# Mutating a nanobody against dihydrofolate reductase

Target, dihydrofolate reductase from Endopterygota: MKKFSLIVAVCANGGIGIKGDLPWRLRQELKYFSRMTKKIQDSGKRNAIIMGRKTYFGVPESKRPLPERLNIILTRDPSANAYPSEVMVCTSMQEALKKLDEAPLVNEIENVWIVGGNAVYKEAMQSDRCHRIYLTEIKETFECDAFFPEITSDFQLVKNDDDVPEDIQEENGIQYQYRIYEKVPK

Starting nanobody, numbered sequentially along the chain: EVQLVESGGGLVQAGGSLRLSCAASGFSVRGAPMGWYRQAPGKQRVVVASITFFKTTYYPDSVKGRFTISRDNAKNTVYLQMNSLKPEDTAVYYCAKIIKRRGIDSFHWGQGTQVTVSS

Predicted starting complex, target first:
């Protein structure tokens, strides 16, 4: 029922992380991530963000759980770590989506965002519920040990939303550009 | 160690077609921007096709519509399909892995493969 979108920053070599952290420090790109994942039309609602355990614990302790959004953590072993009571812990994407489709969350959550890592992105991209990938193309090669999945032919590049800049951005000598891919049937 | 081995070059009549292959080892072709470059005698090495991780392609006007870059991630191989070949396409063709740093590209090159287009 509820569709979701992915949001990710990917460098020239397809990388998304190194040792549980980002290979870059791009403050304006992090503000973009925050703005897009918080964006709602209905002020009585909030968004949900779905991520794997490693992605969650890769967020600095002082900044997790990410505010103003329901943090949903996917882990096969929920008892292996302690989580704040405001975080929802699920053993699978299926479990998370089922809870999002049911009361009370169906009435409280407007948009669902997939925020990593590799395995969660890969599963999300294969789903019938996948709407879009909001992808920041970072125009530099970085050393990475985590990579974004192949963008398959069922995704097309589309024109950016009105509130997403089309032009090349730059911070700390690193150029990047916001891209939006939409999953389309053949 | 990064290695790139080109093959598929040869002699072809004008109007003909060739497909060049670039077998890569030491890295995944999915995980890097890749390109085909050519160098005619006495000239600089110039790009004829490139492809990014995001599948965005680039072709200069001289080959646009005639050349197609592609990759097969399972075979770790990049291809250049060259159609409607002209004598001006005669050159040594090089496969490259592209490394991008602050607006400056650097490359790992293959050994090259000769393409000769006769009239």
């Amino acid at each position: 029922m509820k569709k979701f979108s992915l949001i990710v920053a990917v460098c020239a070599n397809g990388g998304i992380g190194i040792k549980g952290d980002l290979p870059w420090r791009l403050r304006q790109e992090l503000k973009y991530f925050s703005r897009m994942t918080k964006k709602i039309q209905d002020s009585g609602k909030r968004n949900a963000i779905i991520m794997g355990r490693k992605t969650y614990f890769g967020v600095p302790e002082s900044k997790r759980p990410l505010p103003e959004r329901l943090n949903i953590i996917l882990t096969r072993d929920p008892s292996a770590n302690a989580y704040p009571s405001e975080v929802m812990v699920c053993t699978s994407m299926q479990e998370a989506l089922k809870k999002l489709d049911e009361a009370p969350l169906v009435n409280e959550i407007e948009n669902v965002w997939i925020v990593g890592g590799n395995a969660v992105y890969k599963e999300a991209m294969q789903s019938d519920r996948c709407h879009r990938i909001y992808l920041t193309e970072i125009k530099e090669t970085f050393e990475c040990d985590a990579f974004f999945p192949e963008i398959t032919s069922d995704f097309q590049l589309v024109k950016n939303d009105d509130d997403v800049p089309e032009d090349i951005q730059e911070e700390n000598g690193i150029q990047y550009q916001y891209r939006i891919y939409e999953k389309v049937p053949k | 160690e990064v290695q790139l081995v080109e093959s598929g070059g040869g002699l072809v009549q004008a109007g003909g077609s060739l497909r060049l292959s670039c077998a890569a080892s030491g890295f995944s072709v999915r995980g890097a921007p890749m390109g085909w470059y050519r160098q005619a005698p006495g000239k600089q090495r110039v790009v004829v096709a490139s492809i990014t991780f995001f599948k965005t392609t680039y072709y200069p006007d001289s080959v646009k519509g005639r050349f197609t870059i592609s990759r097969d991630n399972a075979k770790n191989t990049v291809y250049l399909q060259m159609n409607s070949l002209k004598p001006e396409d005669t050159a040594v063709y090089y496969c490259a892995k592209i490394i991008k740093r602050r607006g400056i590209d650097s490359f790992h090159w293959g050994q090259g493969t000769q393409v000769t287009v006769s009239s």

All structures and binding effects described here were predicted by computation rather than measured.

1. The predicted affinity conferred by K55I trailed that of the parent sequence, here the starting nanobody. Lys55 in CDR2 formed a salt bridge with target Glu150 and a hydrogen bond to the Ile151 backbone. Isoleucine exchanged these for nonpolar contacts with target Ile151 and Tyr181, apparently too little compensation. Lys55 stayed.

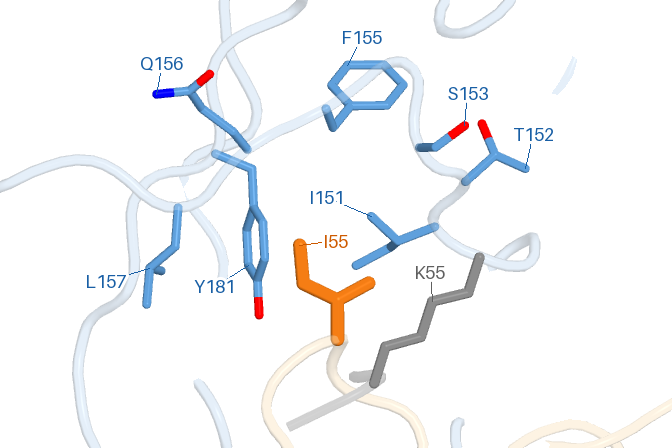
K55I near target Ile151 and Tyr181, with the old side chain gray, the new one orange and target residues blue. In every panel, a dashed line is a polar contact in that particular model; the text goes by what most predictions agree on, which may be fewer bonds.

2. The G31N substitution greatly enhanced predicted affinity for the target. Gly31 in CDR1 only grazed target Asn13, whereas asparagine rested against target Phe147. Adding a side chain probably let the loop cover aromatic surface that glycine could not reach. G31N entered the parent sequence.

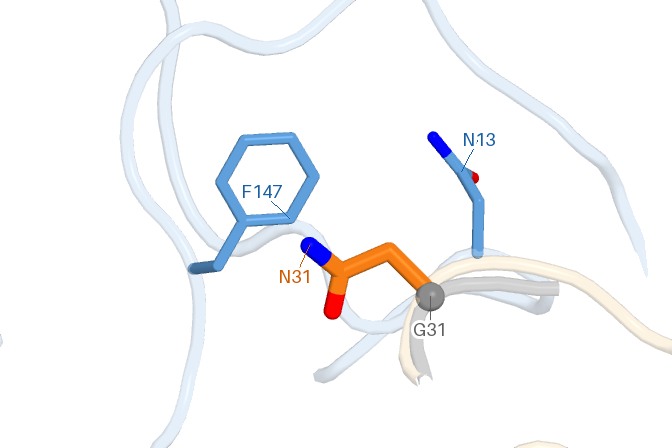
G31N with target Asn13 and Phe147.

3. Here's the takeaway for R30L: predicted binding improved. Arg30 in CDR1 lay against target Glu150 and hydrogen-bonded to the Phe148 backbone; leucine kept only the Glu150 contact. Meanwhile, binder Asn31 gained a hydrogen bond to the target's Asn13 backbone and binder Phe53 reached target Ile151, so a better fit nearby may have outweighed the loss. R30L was carried forward.

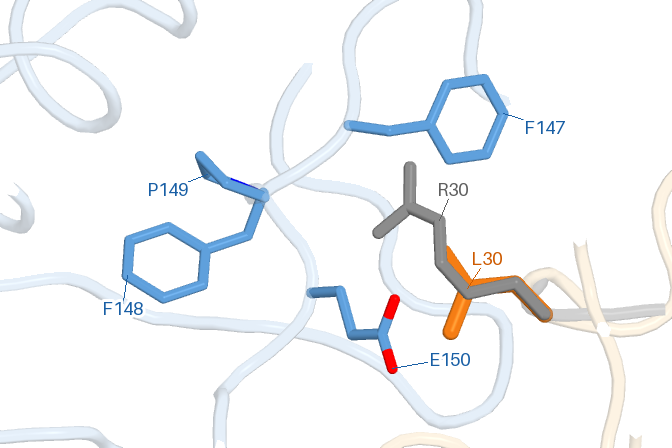
R30L beside target Phe147, Phe148, Pro149 and Glu150.

4. Taken alone, the F54N variant was predicted to bind less tightly than the parent sequence. Phe54 in CDR2 covered target strand residues Val10, Cys11, Leu135 and Glu137. Asparagine instead hydrogen-bonded to target Glu137 and Tyr181, which suggests that burying this largely nonpolar patch was worth more than the new polar bonds. Phe54 was retained.

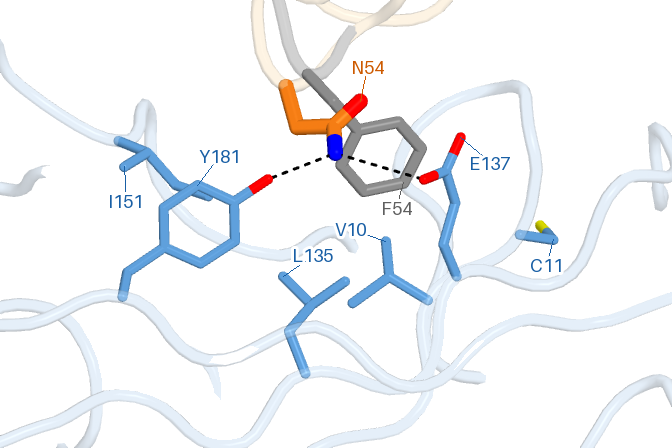
F54N among target Val10, Cys11, Leu135, Glu137 and Tyr181.

5. The computed effect of F53Y on binding was about neutral. At this CDR2 position, either ring contacted target Val10, Gly14, Phe148 and Ile151. The tyrosine hydroxyl added a hydrogen bond to the target's Pro149 backbone, perhaps just repaying the cost of removing that hydroxyl from water. The parent sequence was unchanged.

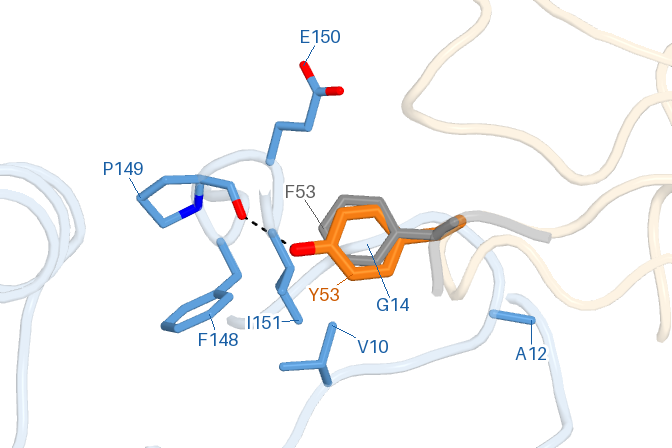
F53Y with target Val10, Gly14, Phe148, Pro149 and Ile151.

6. In models of the complex, the P33V variant bound more favorably than the parent sequence. Pro33 in CDR1 touched target Ala12; valine also reached target Thr141, which binder Ile99 no longer contacted. Binder Asn31 lost its hydrogen bond, but binder Phe53 gained a backbone-to-backbone bond with target Ala12 and contacts with Asn13 and Pro149. Replacing the rigid proline may have helped neighboring CDR2 settle. P33V joined the parent sequence.

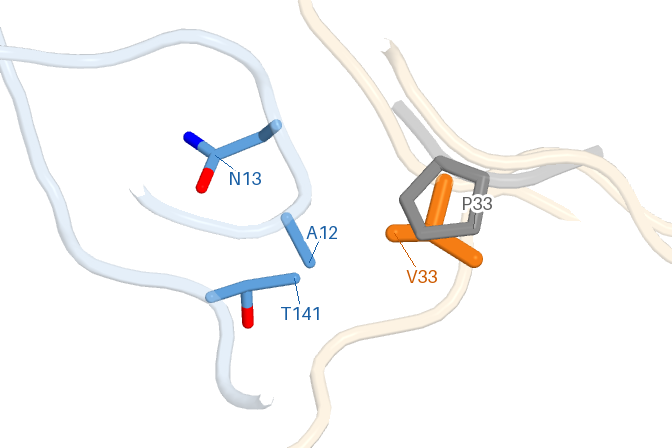
P33V beside target Ala12, Asn13 and Thr141.

7. The predicted affinity conferred by F53Y, now alongside Val33, roughly equaled that of the parent sequence. Tyrosine again bonded to the target's Pro149 backbone, but lacked phenylalanine's contacts with target Phe148 and Glu150, and binder Lys55 lost its bond to target Ile151. Gains and losses seemed to cancel, and Phe53 remained.

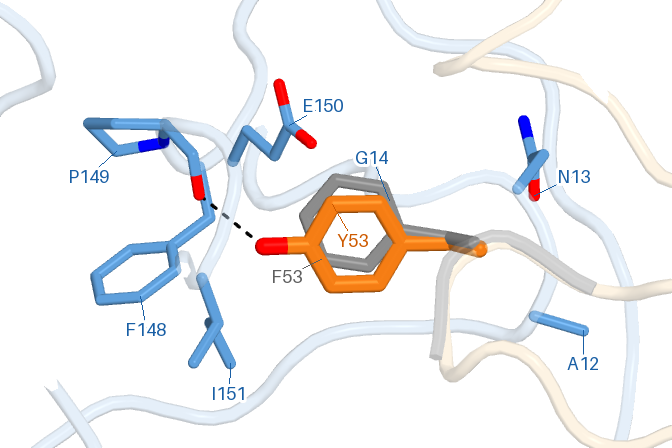
F53Y near target Ala12, Phe148, Pro149, Glu150 and Ile151.

8. The F54Y substitution was essentially neutral with respect to predicted affinity. Tyrosine preserved the ring's contacts with target Val10, Cys11, Leu135 and Glu137, and added hydrogen bonding to the target backbone at Val10, Cys11, Ala12 and Ile138. Together with F54N, this suggested that the ring mattered more than extra polar bonds. The mutation was not kept.

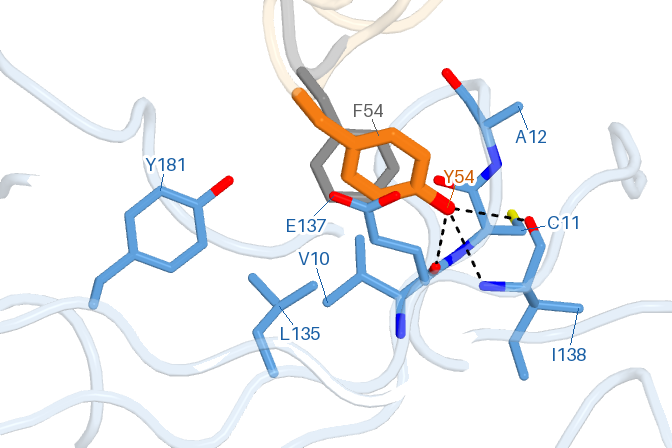
F54Y among target Val10, Cys11, Ala12, Leu135, Glu137 and Ile138.

9. The takeaway for F53V was that predicted binding deteriorated sharply. Phe53 spanned target Val10, Asn13, Gly14 and the loop from Phe148 to Ile151. Valine reached only target Ala12, Asn13 and Gly14, and lost the backbone bond to Ala12. Although nonpolar, it was presumably too short to bridge the two target segments. Phe53 stayed.

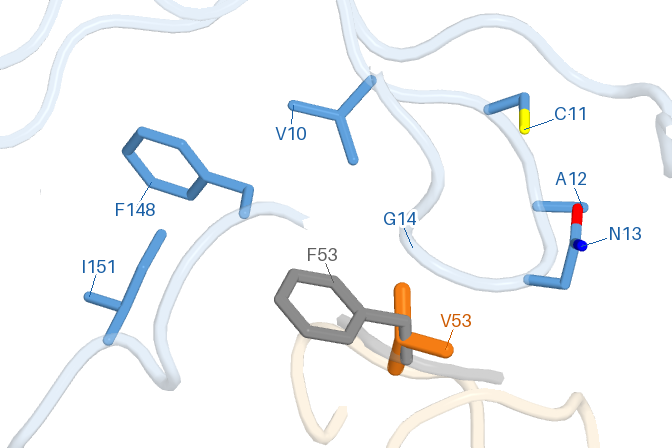
F53V with target Val10, Ala12, Asn13, Gly14, Phe148 and Ile151.

10. On its own, the T56N variant was expected to bind about as tightly as the parent sequence. Thr56 in CDR2 made only glancing contact with target Glu137, while asparagine hydrogen-bonded to it. Water competes for such polar groups, which may explain the lack of benefit. Thr56 was retained.

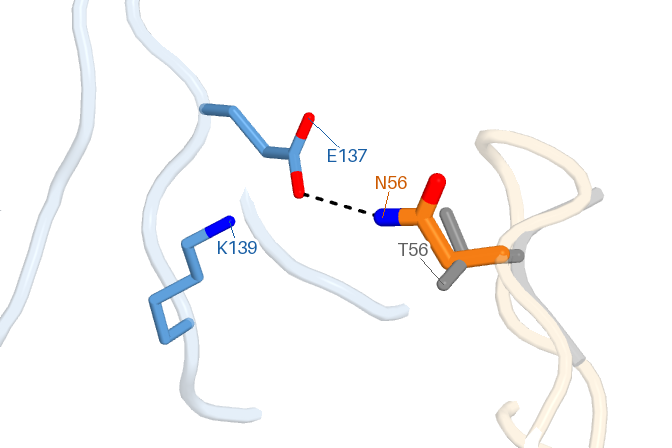
T56N beside target Glu137 and Lys139.

11. The modeled effect of K100V on binding was close to neutral. Lys100 in CDR3 held target Thr141 through hydrogen bonds from its own backbone. Valine preserved these and added a contact with target Glu140. The side chain probably mattered little because the main chain supplied the bonds. The parent sequence kept Lys100.

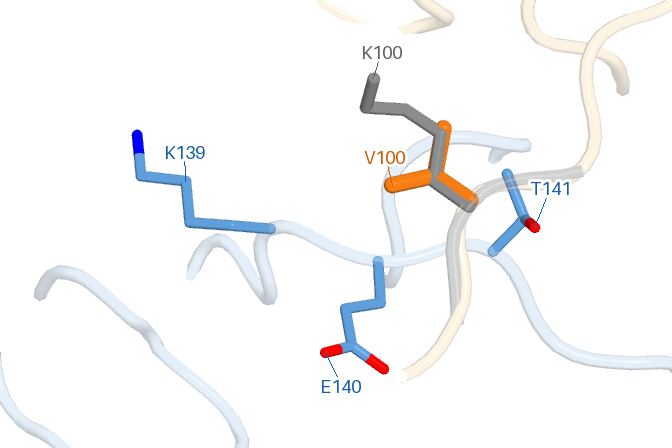
K100V alongside target Lys139, Glu140 and Thr141.

12. In the computed complex, the F53I variant bound far less favorably than the parent sequence. Isoleucine touched only target Ala12 and Asn13, giving up Val10, Gly14, the Phe148 to Ile151 loop and the backbone bond to Ala12. Since valine fared similarly and tyrosine was tolerated, the position appeared to need the reach and flat shape of an aromatic ring. F53I was dropped.

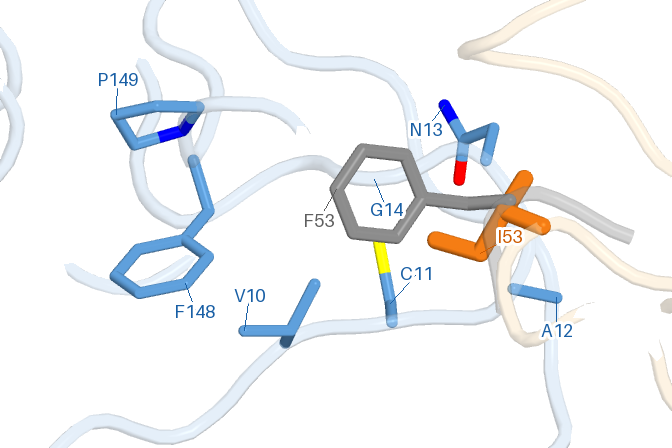
F53I near target Val10, Ala12, Asn13, Gly14, Phe148 and Pro149.

13. The predicted affinity conferred by A32H fell below that of the parent sequence. At this CDR1 position, alanine and histidine both merely brushed target Asn13, so the contacts did not explain the decline. Ala32 stayed.

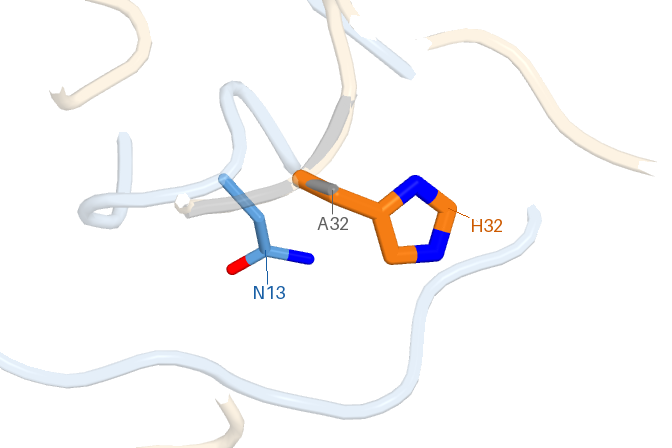
A32H with target Asn13.

14. The A32Y substitution greatly reduced predicted affinity for the target. Like alanine, tyrosine hardly met target Asn13, but contacts shifted elsewhere. Binder Phe54 left target Cys11, and binder Lys55 and Lys100 lost hydrogen bonds to the target backbone at Ile151 and Thr141, respectively. New contacts from binder Thr52 and Asn73 apparently did not compensate. With histidine also unfavorable, bulk here may have disturbed how the binding loops sat. Ala32 was kept.

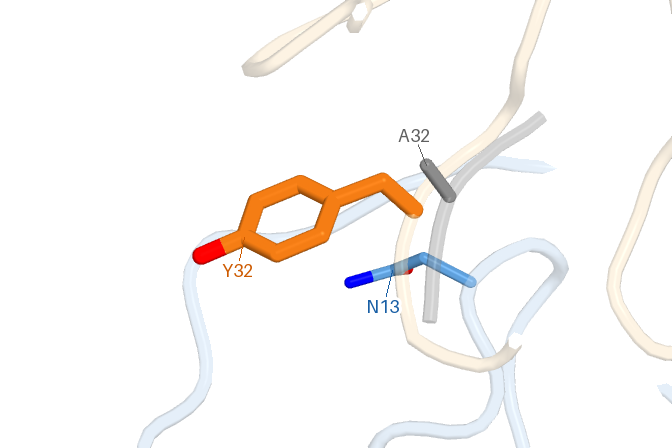
A32Y with target Asn13.

15. For R102Y, the takeaway was that predicted binding held roughly steady. Arginine and tyrosine both used their backbone to hydrogen-bond to target Glu140, which probably made this CDR3 position tolerant. Nearby, binder Gly103 gained a bond to the same glutamate, while binder Arg101 lost contact with target Thr141. The mutation was not adopted.

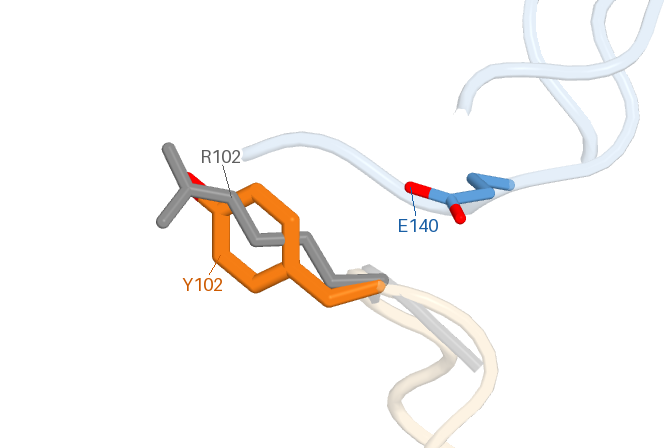
R102Y beside target Glu140.

The best design overall was variant 6, which combined R30L, G31N and P33V. It was predicted to bind far better than the starting nanobody, and its interface was modeled with confidence.

Final sequence: EVQLVESGGGLVQAGGSLRLSCAASGFSVLNAVMGWYRQAPGKQRVVVASITFFKTTYYPDSVKGRFTISRDNAKNTVYLQMNSLKPEDTAVYYCAKIIKRRGIDSFHWGQGTQVTVSS

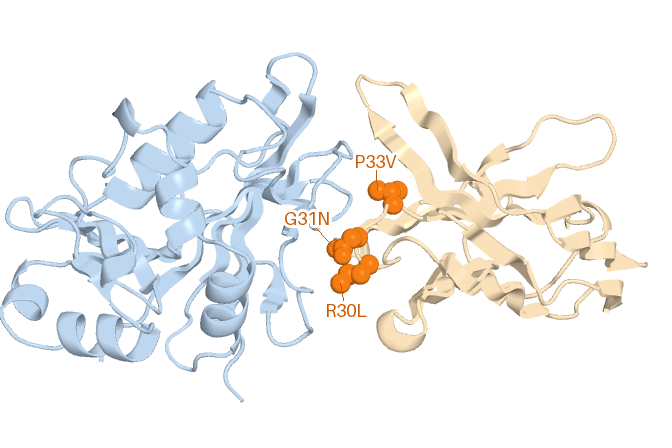
The final complex, with the target pale blue, the binder pale orange and the side chains from R30L, G31N and P33V as orange spheres.

For this target, the predictions favor a binder built around aromatic rings at CDR2 positions 53 and 54. The first bridges the target's Val10 to Gly14 segment and its Phe148 to Ile151 loop, while the second covers target Val10, Cys11, Leu135 and Glu137. Phenylalanine and tyrosine serve about equally at either position. Next to them, binder Lys55 supplies a positive charge for target Glu150.

In CDR1, the models prefer Leu30 against target Glu150, Asn31 against target Phe147, a small residue such as alanine at 32, and Val33 against target Ala12 and Thr141. In CDR3, Arg101 forms a salt bridge with target Glu140, while positions 100 and 102 hold target Thr141 and Glu140 through their backbones and tolerated the side chains tried.

The predictions argue against branched aliphatic residues at binder position 53, a small polar residue at 54, a nonpolar replacement for Lys55 and bulky rings at 32. They favor close surface fit over extra hydrogen bonds, which brought no clear gain when introduced by new side chains at 53, 54 or 56.